# Fitting a nanobody to the helices of Csm2

The starting design is a 114-residue nanobody that lays all three of its binding loops, the CDRs, against a mostly helical surface of the CRISPR system protein Csm2 from Cruoricaptor ignavus. All structures and outcomes here are computed rather than measured, so read every effect on binding as a prediction.

Target sequence: MPTMTEMANDVKTKYFSQTFDNLLKLGDSEKAKDMDIDKTFKDIEGFIEYTYATNNPNRKQESITTHQLRNVFSKIVGVKEVSELKMIRPNLAYISARQSNKKAKEFMSFVDLLIQNVNSKEQLESFKKTMEAFVAYHKFHK

Starting nanobody: QVQLVESGGGLVQAEGSLRLSCLVSGDGFNSFLMGWYRQAPGKQREFVARIAVLDRKTYADSVRGRFTISKDNSKKTLYLQMGSLQPEDTAVYYCRLVGFLDYWGQGTQVTVSS

Structure prediction before any mutation:
């Protein structure tokens, strides 16, 4: 069984190899001036498409659901300080360990990697925008 | 709580123009996505245009080049500028905000006569 770190790095490499840092700049218009905005949004869309897709149409329960996605976000939406965000990492790891769904584990592992890289209030606001993007694009594929 | 109030609909002749407005109350104006959808009688609601953070705009193929989405942060208002209107653009137009929460307006009727 891959570790959370291995799953998170696999997602980063497969879906965000050139755009990972941009996921922490979405709420900062000055830092976003240098990014390829279209590439970044297309990479988000591709990752979210992966999370809800299944290779076997008879096995749709193998994808992350809107309910699972919203449960993760309910813990994040009210966070106002970087220290508060870091404090949810143990709970996120616990939730991930209880998932039987590989895509849910990968998603939560990748969210943990993003949290590890949040070190400023500007990055916290961008992280929240990225989480909103995940929710928004998941709704469009349903 | 977020509320969306559309305005600017009405009756217009083919090839005419119309600007729809969506006034957003509460914290919803900075949602990740804001957009317009429409529903013609007997049809399913369909995507028209959306604007994401950093002003990334996307249009349905049927309106590309004719419609322009924009926003005014100071007025907390989303706009849809509709040009070269055709009778097939006749529909109820809905404002939508998508982020952590998903809100729909009540709609405004646009009728394009030939």
């Amino acid at each position: 069984m891959p570790t959370m770190t291995e799953m998170a790095n696999d997602v980063k490499t497969k879906y965000f190899s050139q755009t990972f840092d941009n996921l922490l700049k979405l709420g900062d218009s000055e830092k976003a001036k240098d990014m390829d905005i279209d590439k970044t949004f297309k990479d988000i869309e591709g990752f979210i498409e992966y999370t809800y897709a299944t290779n076997n149409p008879n096995r749709k329960q193998e994808s992350i659901t809107t309910h699972q996605l919203r449960n993760v976000f309910s813990k994040i939406v009210g966070v106002k300080e970087v220290s508060e965000l870091k404090m949810i990492r143990p709970n996120l790891a616990y939730i991930s360990a209880r998932q039987s769904n590989k895509k849910a584990k990968e998603f939560m592992s990748f969210v943990d990697l993003l949290i590890q890289n949040v070190n400023s209030k500007e990055q916290l606001e961008s992280f929240k925008k990225t989480m909103e993007a995940f929710v928004a694009y998941h709704k469009f594929h349903k | 709580q977020v509320q969306l109030v559309e305005s600017g609909g009405g009756l217009v002749q083919a090839e005419g123009s119309l600007r729809l407005s969506c006034l957003v109350s509460g914290d919803g104006f900075n949602s990740f996505l804001m957009g317009w959808y429409r529903q013609a009688p007997g049809k399913q609601r369909e995507f028209v245009a959306r604007i994401a953070v950093l002003d990334r705009k996307t249009y349905a193929d049927s309106v590309r080049g004719r419609f322009t989405i924009s926003k005014d942060n100071s007025k907390k208002t989303l706009y849809l500028q509709m040009g070269s209107l055709q009778p097939e653009d006749t529909a109820v137009y809905y404002c939508r905000l998508v982020g952590f929460l998903d809100y729909w307006g009540q709609g405004t009727q646009v009728t394009v006569s030939s």

Residues are numbered sequentially along each chain, without an antibody numbering scheme. In CDR1, Phe32 nestles among Csm2's Phe41, Glu132, Ala133, Ala136 and Tyr137. CDR2 covers the target's Ile37 and Phe41 and makes salt bridges to two nearby acids, while CDR3 reaches its Phe73, Ala136 and Lys139.

Each candidate is built on, and compared with, the best design so far, called the template. Changes are always in the nanobody.

## The loops around Csm2's C-terminal helix

The first candidate combines Ser31Tyr, at a residue that only grazes Csm2's Glu132, with Phe32Tyr, which adds a hydroxyl to the nestled ring. It scores far below the template. With no reliable model of the complex, the cause is uncertain, though burying a hydroxyl without a partner can be costly.

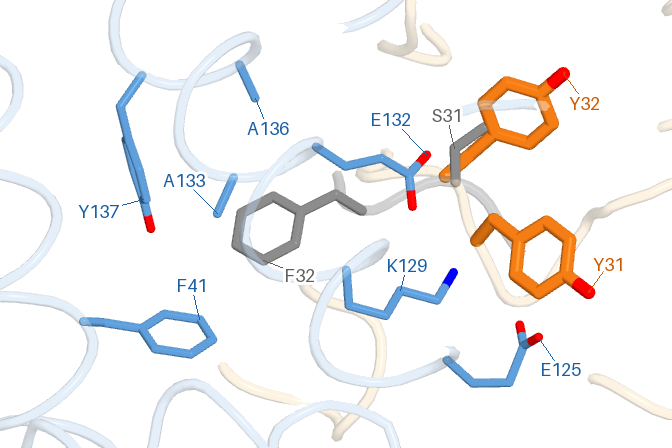
Phe32Tyr and Ser31Tyr are overlaid on the template's pose near Csm2's Phe41, Glu132 and Tyr137, with old side chains gray, new ones orange and target residues blue. Dashes in these pictures mark polar contacts in a single prediction; the discussion ignores those that don't recur across predictions.

Ala52Lys and Val98Gln replace two small nonpolar residues: Ala52 rests on the target's Phe41, and Val98 on its Ala136 and Lys139. Predicted binding is much weaker. The new contacts are unclear, but long polar side chains may be a poor match for these hydrophobic spots.

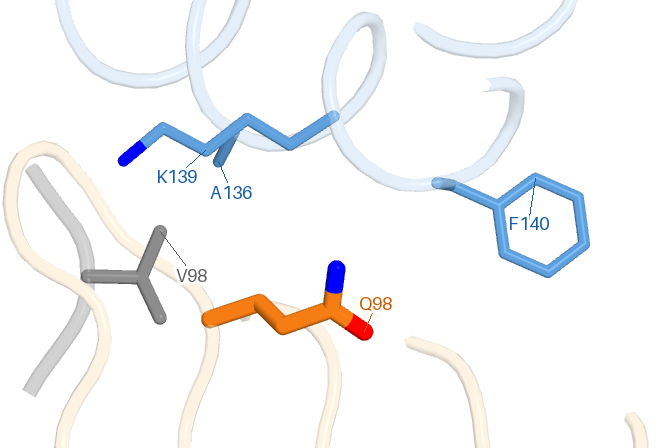
Val98Gln is shown with Csm2's Ala136, Lys139 and Phe140.

In CDR3, Gly99Trp comes with Asp102Glu. The glycine skims Csm2's Glu132, Val135 and Lys139, and the aspartate lies against that same lysine. This pair ranks far worse and cannot be placed with confidence. Tryptophan is the more drastic substitution and may not fit, although either change could contribute.

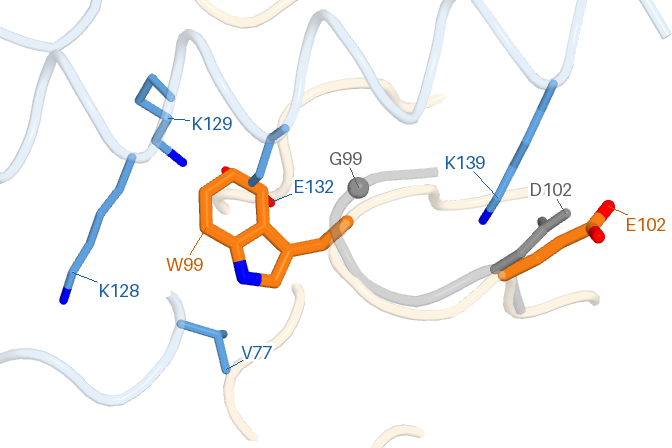
Gly99Trp and Asp102Glu are laid onto the template's pose near Csm2's Val77, Glu132 and Lys139.

Ala52Leu enlarges the side chain on the target's Phe41, while Gly99Glu puts an acid near its Glu132. The candidate is predicted to bind much worse. Its position is uncertain, so repulsion between the glutamates and loss of glycine's flexibility are only possible explanations.

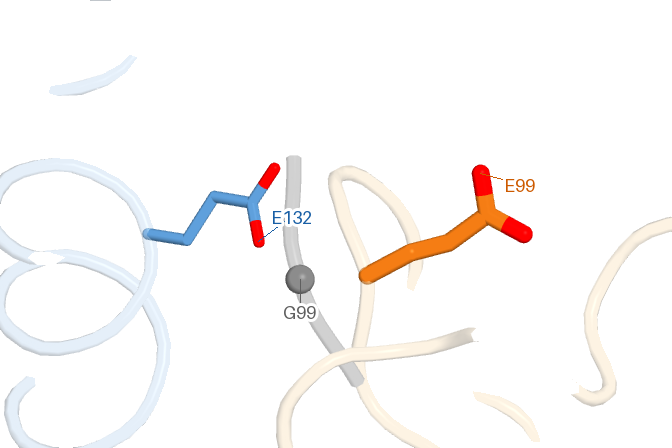
Gly99Glu appears beside Csm2's Glu132.

Leu33 sits against Csm2's Ala136 and Phe140, and the nanobody's Phe100 meets the target's Phe73. Changing them together, as Leu33Tyr and Phe100Met, gives a design that scores below the template. No dependable arrangement emerges, but tyrosine may crowd one site while methionine gives up ring-to-ring packing at the other.

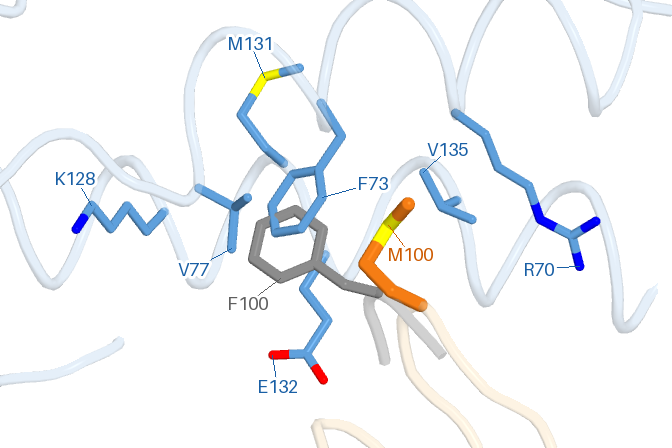
Phe100Met is drawn among Csm2's Phe73, Val77, Met131 and Val135.

Val53Ile and Val98Tyr enlarge two valines, the first touching Csm2's Lys129 and the second its Ala136 and Lys139. The result ranks worse. An aromatic ring may be too bulky so close to the helix, though the model is too uncertain to show it.

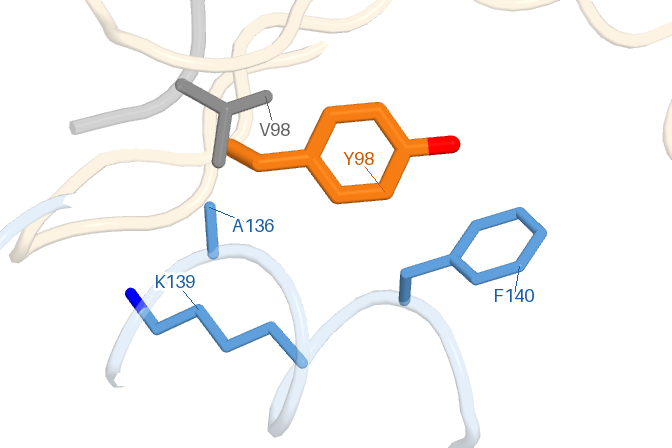
Val98Tyr is shown near Csm2's Ala136, Lys139 and Phe140.

## The surfaces around Csm2's Phe41 and Ala136

Leu33Lys brings a charge to the contact with Csm2's Ala136 and Phe140, and Leu54Ile reshapes the side chain lying on its Leu26, Ala32 and Ile37. The nanobody is predicted to bind far more weakly, with no clear placement. A charge on a nonpolar surface is a plausible cause, but the two effects cannot be separated.

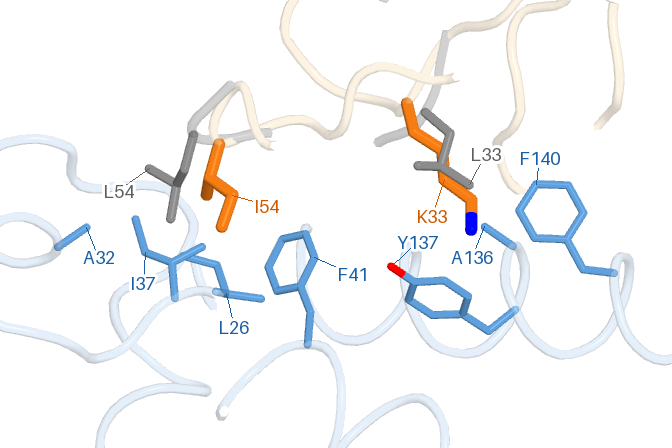
Leu54Ile and Leu33Lys are overlaid on the template's pose near Csm2's Leu26, Ile37, Ala136 and Phe140.

Phe32Val removes the ring between the target's Phe41 and Tyr137, while Gly99Leu adds bulk where glycine only brushes the helix. Together they score far below the template. The contacts are unresolved, but valine probably cannot fill the space phenylalanine leaves.

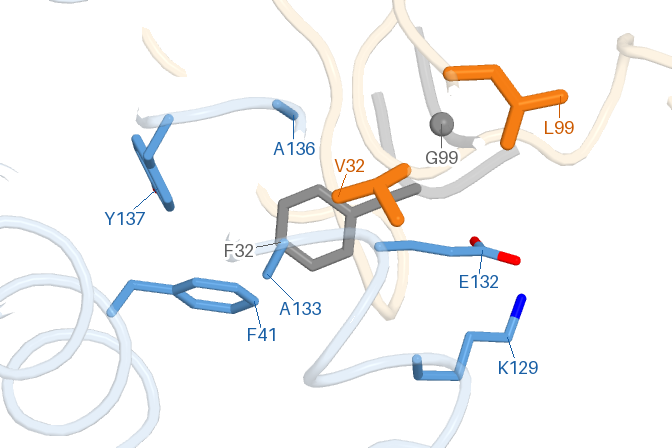
Phe32Val and Gly99Leu appear with Csm2's Phe41, Glu132, Ala136 and Tyr137.

Phe32Leu replaces the same ring with a larger aliphatic group than valine, and Leu54Phe adds a ring at the contact with Csm2's Leu26, Ala32 and Ile37. This swap ranks much worse and yields no trustworthy complex. Hydrophobicity alone may be insufficient at position 32.

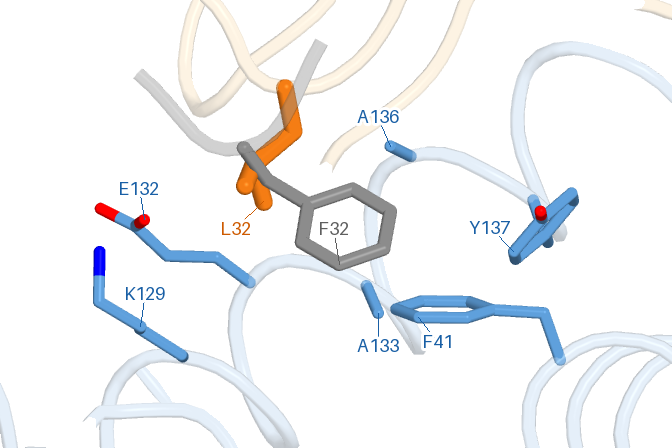
Phe32Leu is drawn among Csm2's Phe41, Ala133, Ala136 and Tyr137.

Ala52Leu, at the contact with Csm2's Phe41, returns alongside Arg56Ser. The arginine lies across the target's Ile37 and Phe41 and forms salt bridges with its Asp38 and Glu45. Predicted binding is about the same, so the template stays. Both new residues touch Csm2's Phe41, as Val53 now does, and Ser56 hydrogen-bonds to the target's Asp38. These contacts may offset the lost salt bridges. Since Leu52 is tolerated here, Gly99Glu becomes the likelier problem in their earlier pairing.

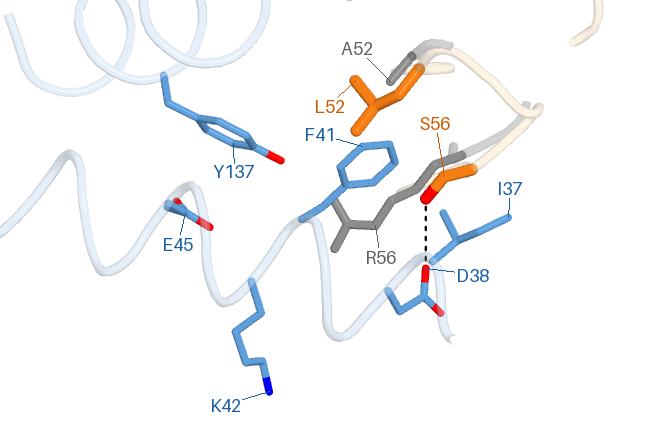
Arg56Ser and Ala52Leu are shown with Csm2's Ile37, Asp38, Phe41 and Glu45.

## CDR3 and the neighboring CDR1 pocket

Phe100Leu takes away the ring that meets Csm2's Phe73, and Leu101Ile alters a residue in faint contact with its Lys139. The candidate scores far below the template. It has no well-defined binding position, but as with methionine, losing the aromatic surface at position 100 may matter.

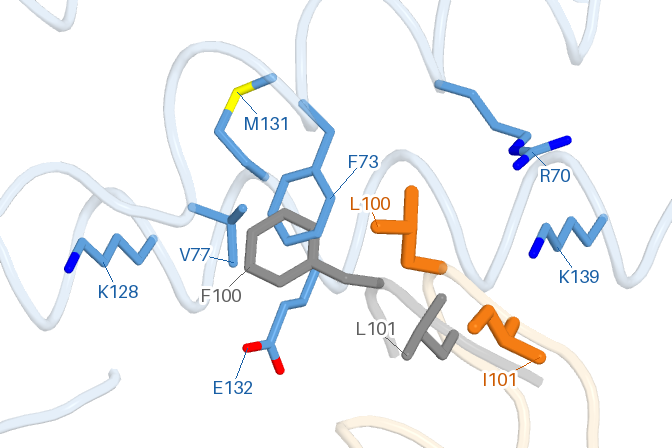
Phe100Leu and Leu101Ile appear near Csm2's Phe73, Val77, Met131 and Lys139.

Phe32Met puts a flexible chain in place of the ring beside the target's Phe41, paired with Leu54Phe at the patch around its Leu26. This design is predicted to bind worse, and its contacts are uncertain. The loss is smaller than with Phe32Leu and the same partner, suggesting that methionine adapts to the pocket better than leucine.

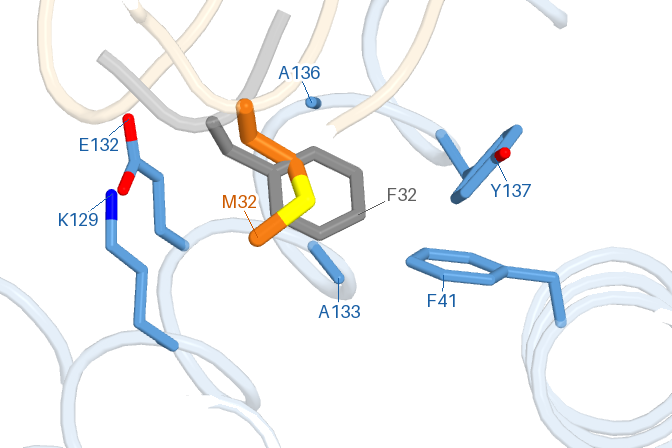
Phe32Met is shown among Csm2's Phe41, Ala133, Ala136 and Tyr137.

Val98Ile adds a carbon against Csm2's Ala136 and Lys139, while Gly99Lys introduces a positive charge where glycine passes its Glu132. The pair ranks far worse, without a reliable fit. Neither charge has helped at position 99, hinting that space or backbone shape matters more.

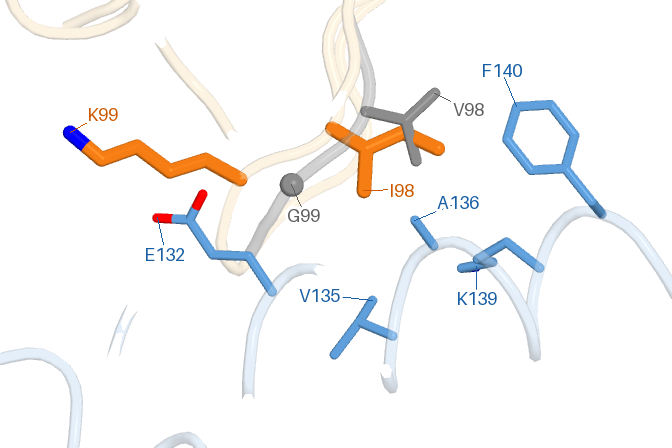
Val98Ile and Gly99Lys are drawn with Csm2's Glu132, Ala136, Lys139 and Phe140.

Phe32Leu and Gly99His revisit the enclosed ring and the lightly touching glycine, both next to Csm2's Glu132. Predicted binding is much weaker, and the complex is poorly defined. Both positions have featured in other losses, so either could be responsible.

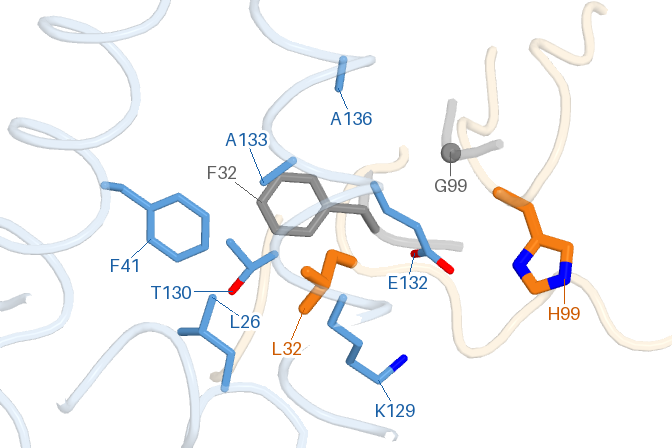
Phe32Leu and Gly99His appear near Csm2's Phe41, Lys129, Glu132 and Ala136.

## CDR2 between Csm2's Leu26 and Glu45

Leu54Tyr replaces the leucine on the target's Leu26, Ala32 and Ile37, and Arg56Tyr replaces the arginine bridging its Asp38 and Glu45. The candidate is predicted to bind more tightly and becomes the template.

Tyr54 keeps the leucine's contacts, adds Csm2's Ser29 and Phe41, and hydrogen-bonds to the backbone of its Leu26. Tyr56 lies along the target's Asp38, Phe41 and Glu45, with a hydrogen bond to the glutamate. Elsewhere, the nanobody's framework residues Tyr37 and Phe47 engage Csm2's Phe140, and the target's Lys129 trades contacts with Asn30 and Val53 for one with Phe32. Tyrosine's ring and polar tip plausibly suit a hydrophobic patch with polar edges, though neither change can take sole credit.

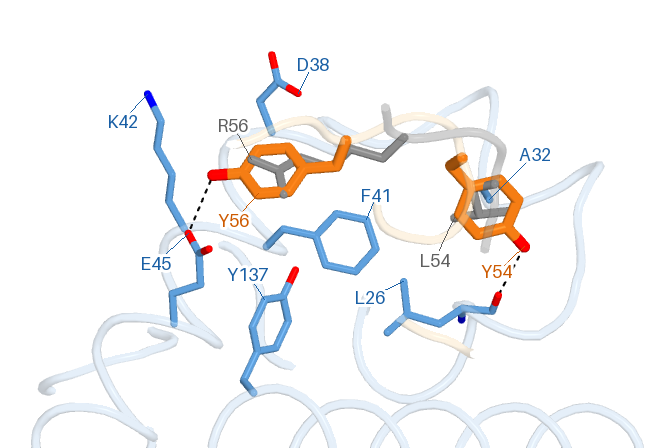
Leu54Tyr and Arg56Tyr are shown with Csm2's Leu26, Asp38, Phe41 and Glu45.

## From Csm2's tail back across the helices

With both tyrosines carried forward, Ser31Thr and Arg96Leu alter two marginal contacts. The serine grazes Csm2's Glu132, and the arginine its Lys139, Phe140 and Lys142. This design scores above the template, and both changes are kept.

Thr31 makes no lasting contact, whereas Leu96 settles against the target's Phe140. The nanobody's Arg50 gains a hydrogen bond to that residue's backbone, and Asp102 forms salt bridges with Csm2's Arg70 and Lys139. Replacing a positive charge near two lysines with a nonpolar partner for the ring is a likely benefit, although the threonine may also contribute.

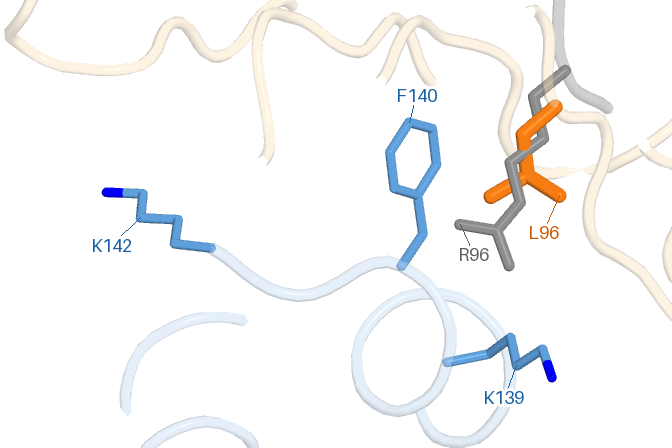
Arg96Leu appears beside Csm2's Lys139, Phe140 and Lys142.

Phe100Trp enlarges the ring on Csm2's Phe73, while Leu101Asp replaces a residue that now just brushes its Arg70. The pair ranks better and is carried into the template.

Trp100 spreads over the target's Phe73, Val77, Met131, Glu132 and Val135, and the backbones of Gly99 and Trp100 hydrogen-bond to its Lys139. Asp101 has no persistent partner on Csm2, and Asp102 loses its salt bridge to the target's Arg70. The broader ring probably covers this largely hydrophobic patch more fully, but it is not tested alone.

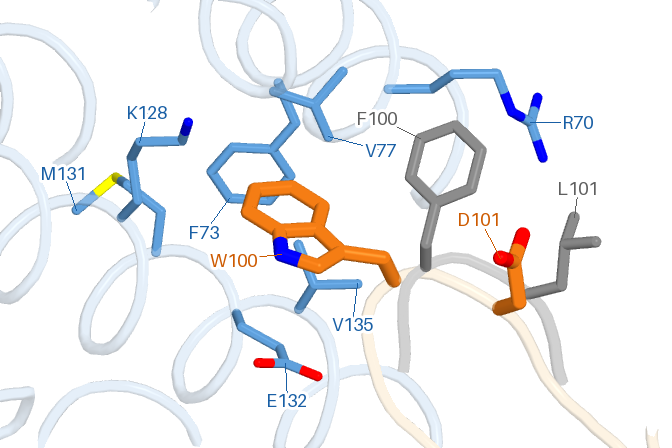
Phe100Trp and Leu101Asp are drawn with Csm2's Arg70, Phe73, Val77, Met131 and Val135.

Tyr54Ala trims away the side chain that bonds to Csm2's Leu26 backbone and covers its Ala32, Ile37 and Phe41. Val98Leu lengthens the one resting on its Ala136, Lys139 and Phe140. The candidate is predicted to bind far worse, so neither is kept. No convincing complex emerges, but a gap at position 54 and crowding at 98 are both plausible.

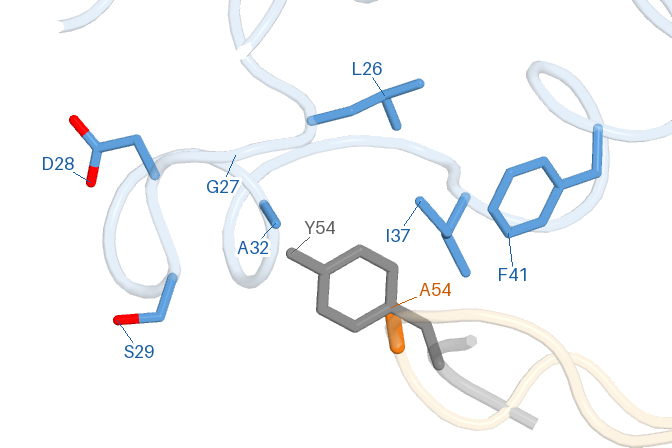
Tyr54Ala is shown near Csm2's Leu26, Ala32, Ile37 and Phe41.

## The whole interface

The best design carries Ser31Thr, Leu54Tyr, Arg56Tyr, Arg96Leu, Phe100Trp and Leu101Asp. It ranks far better than the starting nanobody, and its interface is modeled with moderate confidence.

Final nanobody: QVQLVESGGGLVQAEGSLRLSCLVSGDGFNTFLMGWYRQAPGKQREFVARIAVYDYKTYADSVRGRFTISKDNSKKTLYLQMGSLQPEDTAVYYCLLVGWDDYWGQGTQVTVSS

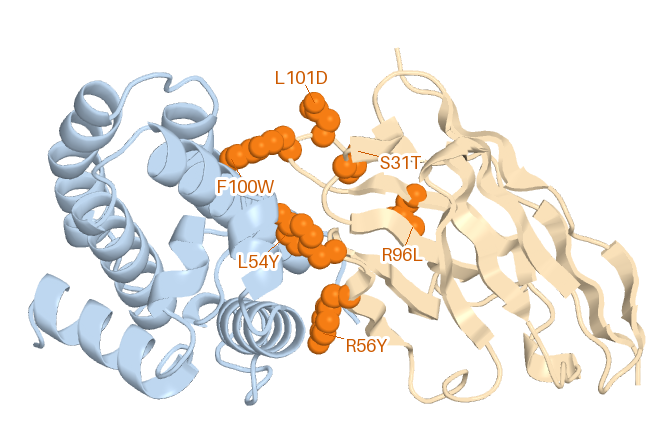
The final complex shows Csm2 in pale blue and the nanobody in pale orange, with side chains that differ from the start as orange spheres.

The predictions favor a binder that covers Csm2's Phe41, Phe73 and Phe140. Around the first, they favor phenylalanine at nanobody position 32 and tyrosines at 54 and 56, whose hydroxyls can reach polar neighbors. The original salt bridges at 56 appear replaceable. At the second, they favor a broad aromatic residue, Trp100. Around the third, they favor nonpolar Leu33, Leu96 and Val98, supported by Tyr37, Phe47 and Arg50. The CDR3 backbone and Asp102 supply polar partners for the target's Lys139.

Because changes always come in pairs, the cautions rest on patterns. Every candidate that replaces Phe32, Leu33, Val98 or Gly99 ranks worse, as do those that remove the ring at 100 or put lysine at 52. The predictions therefore favor keeping valine at 98 and glycine at 99, preserving the aromatic anchors, and avoiding new charges on the hydrophobic contacts.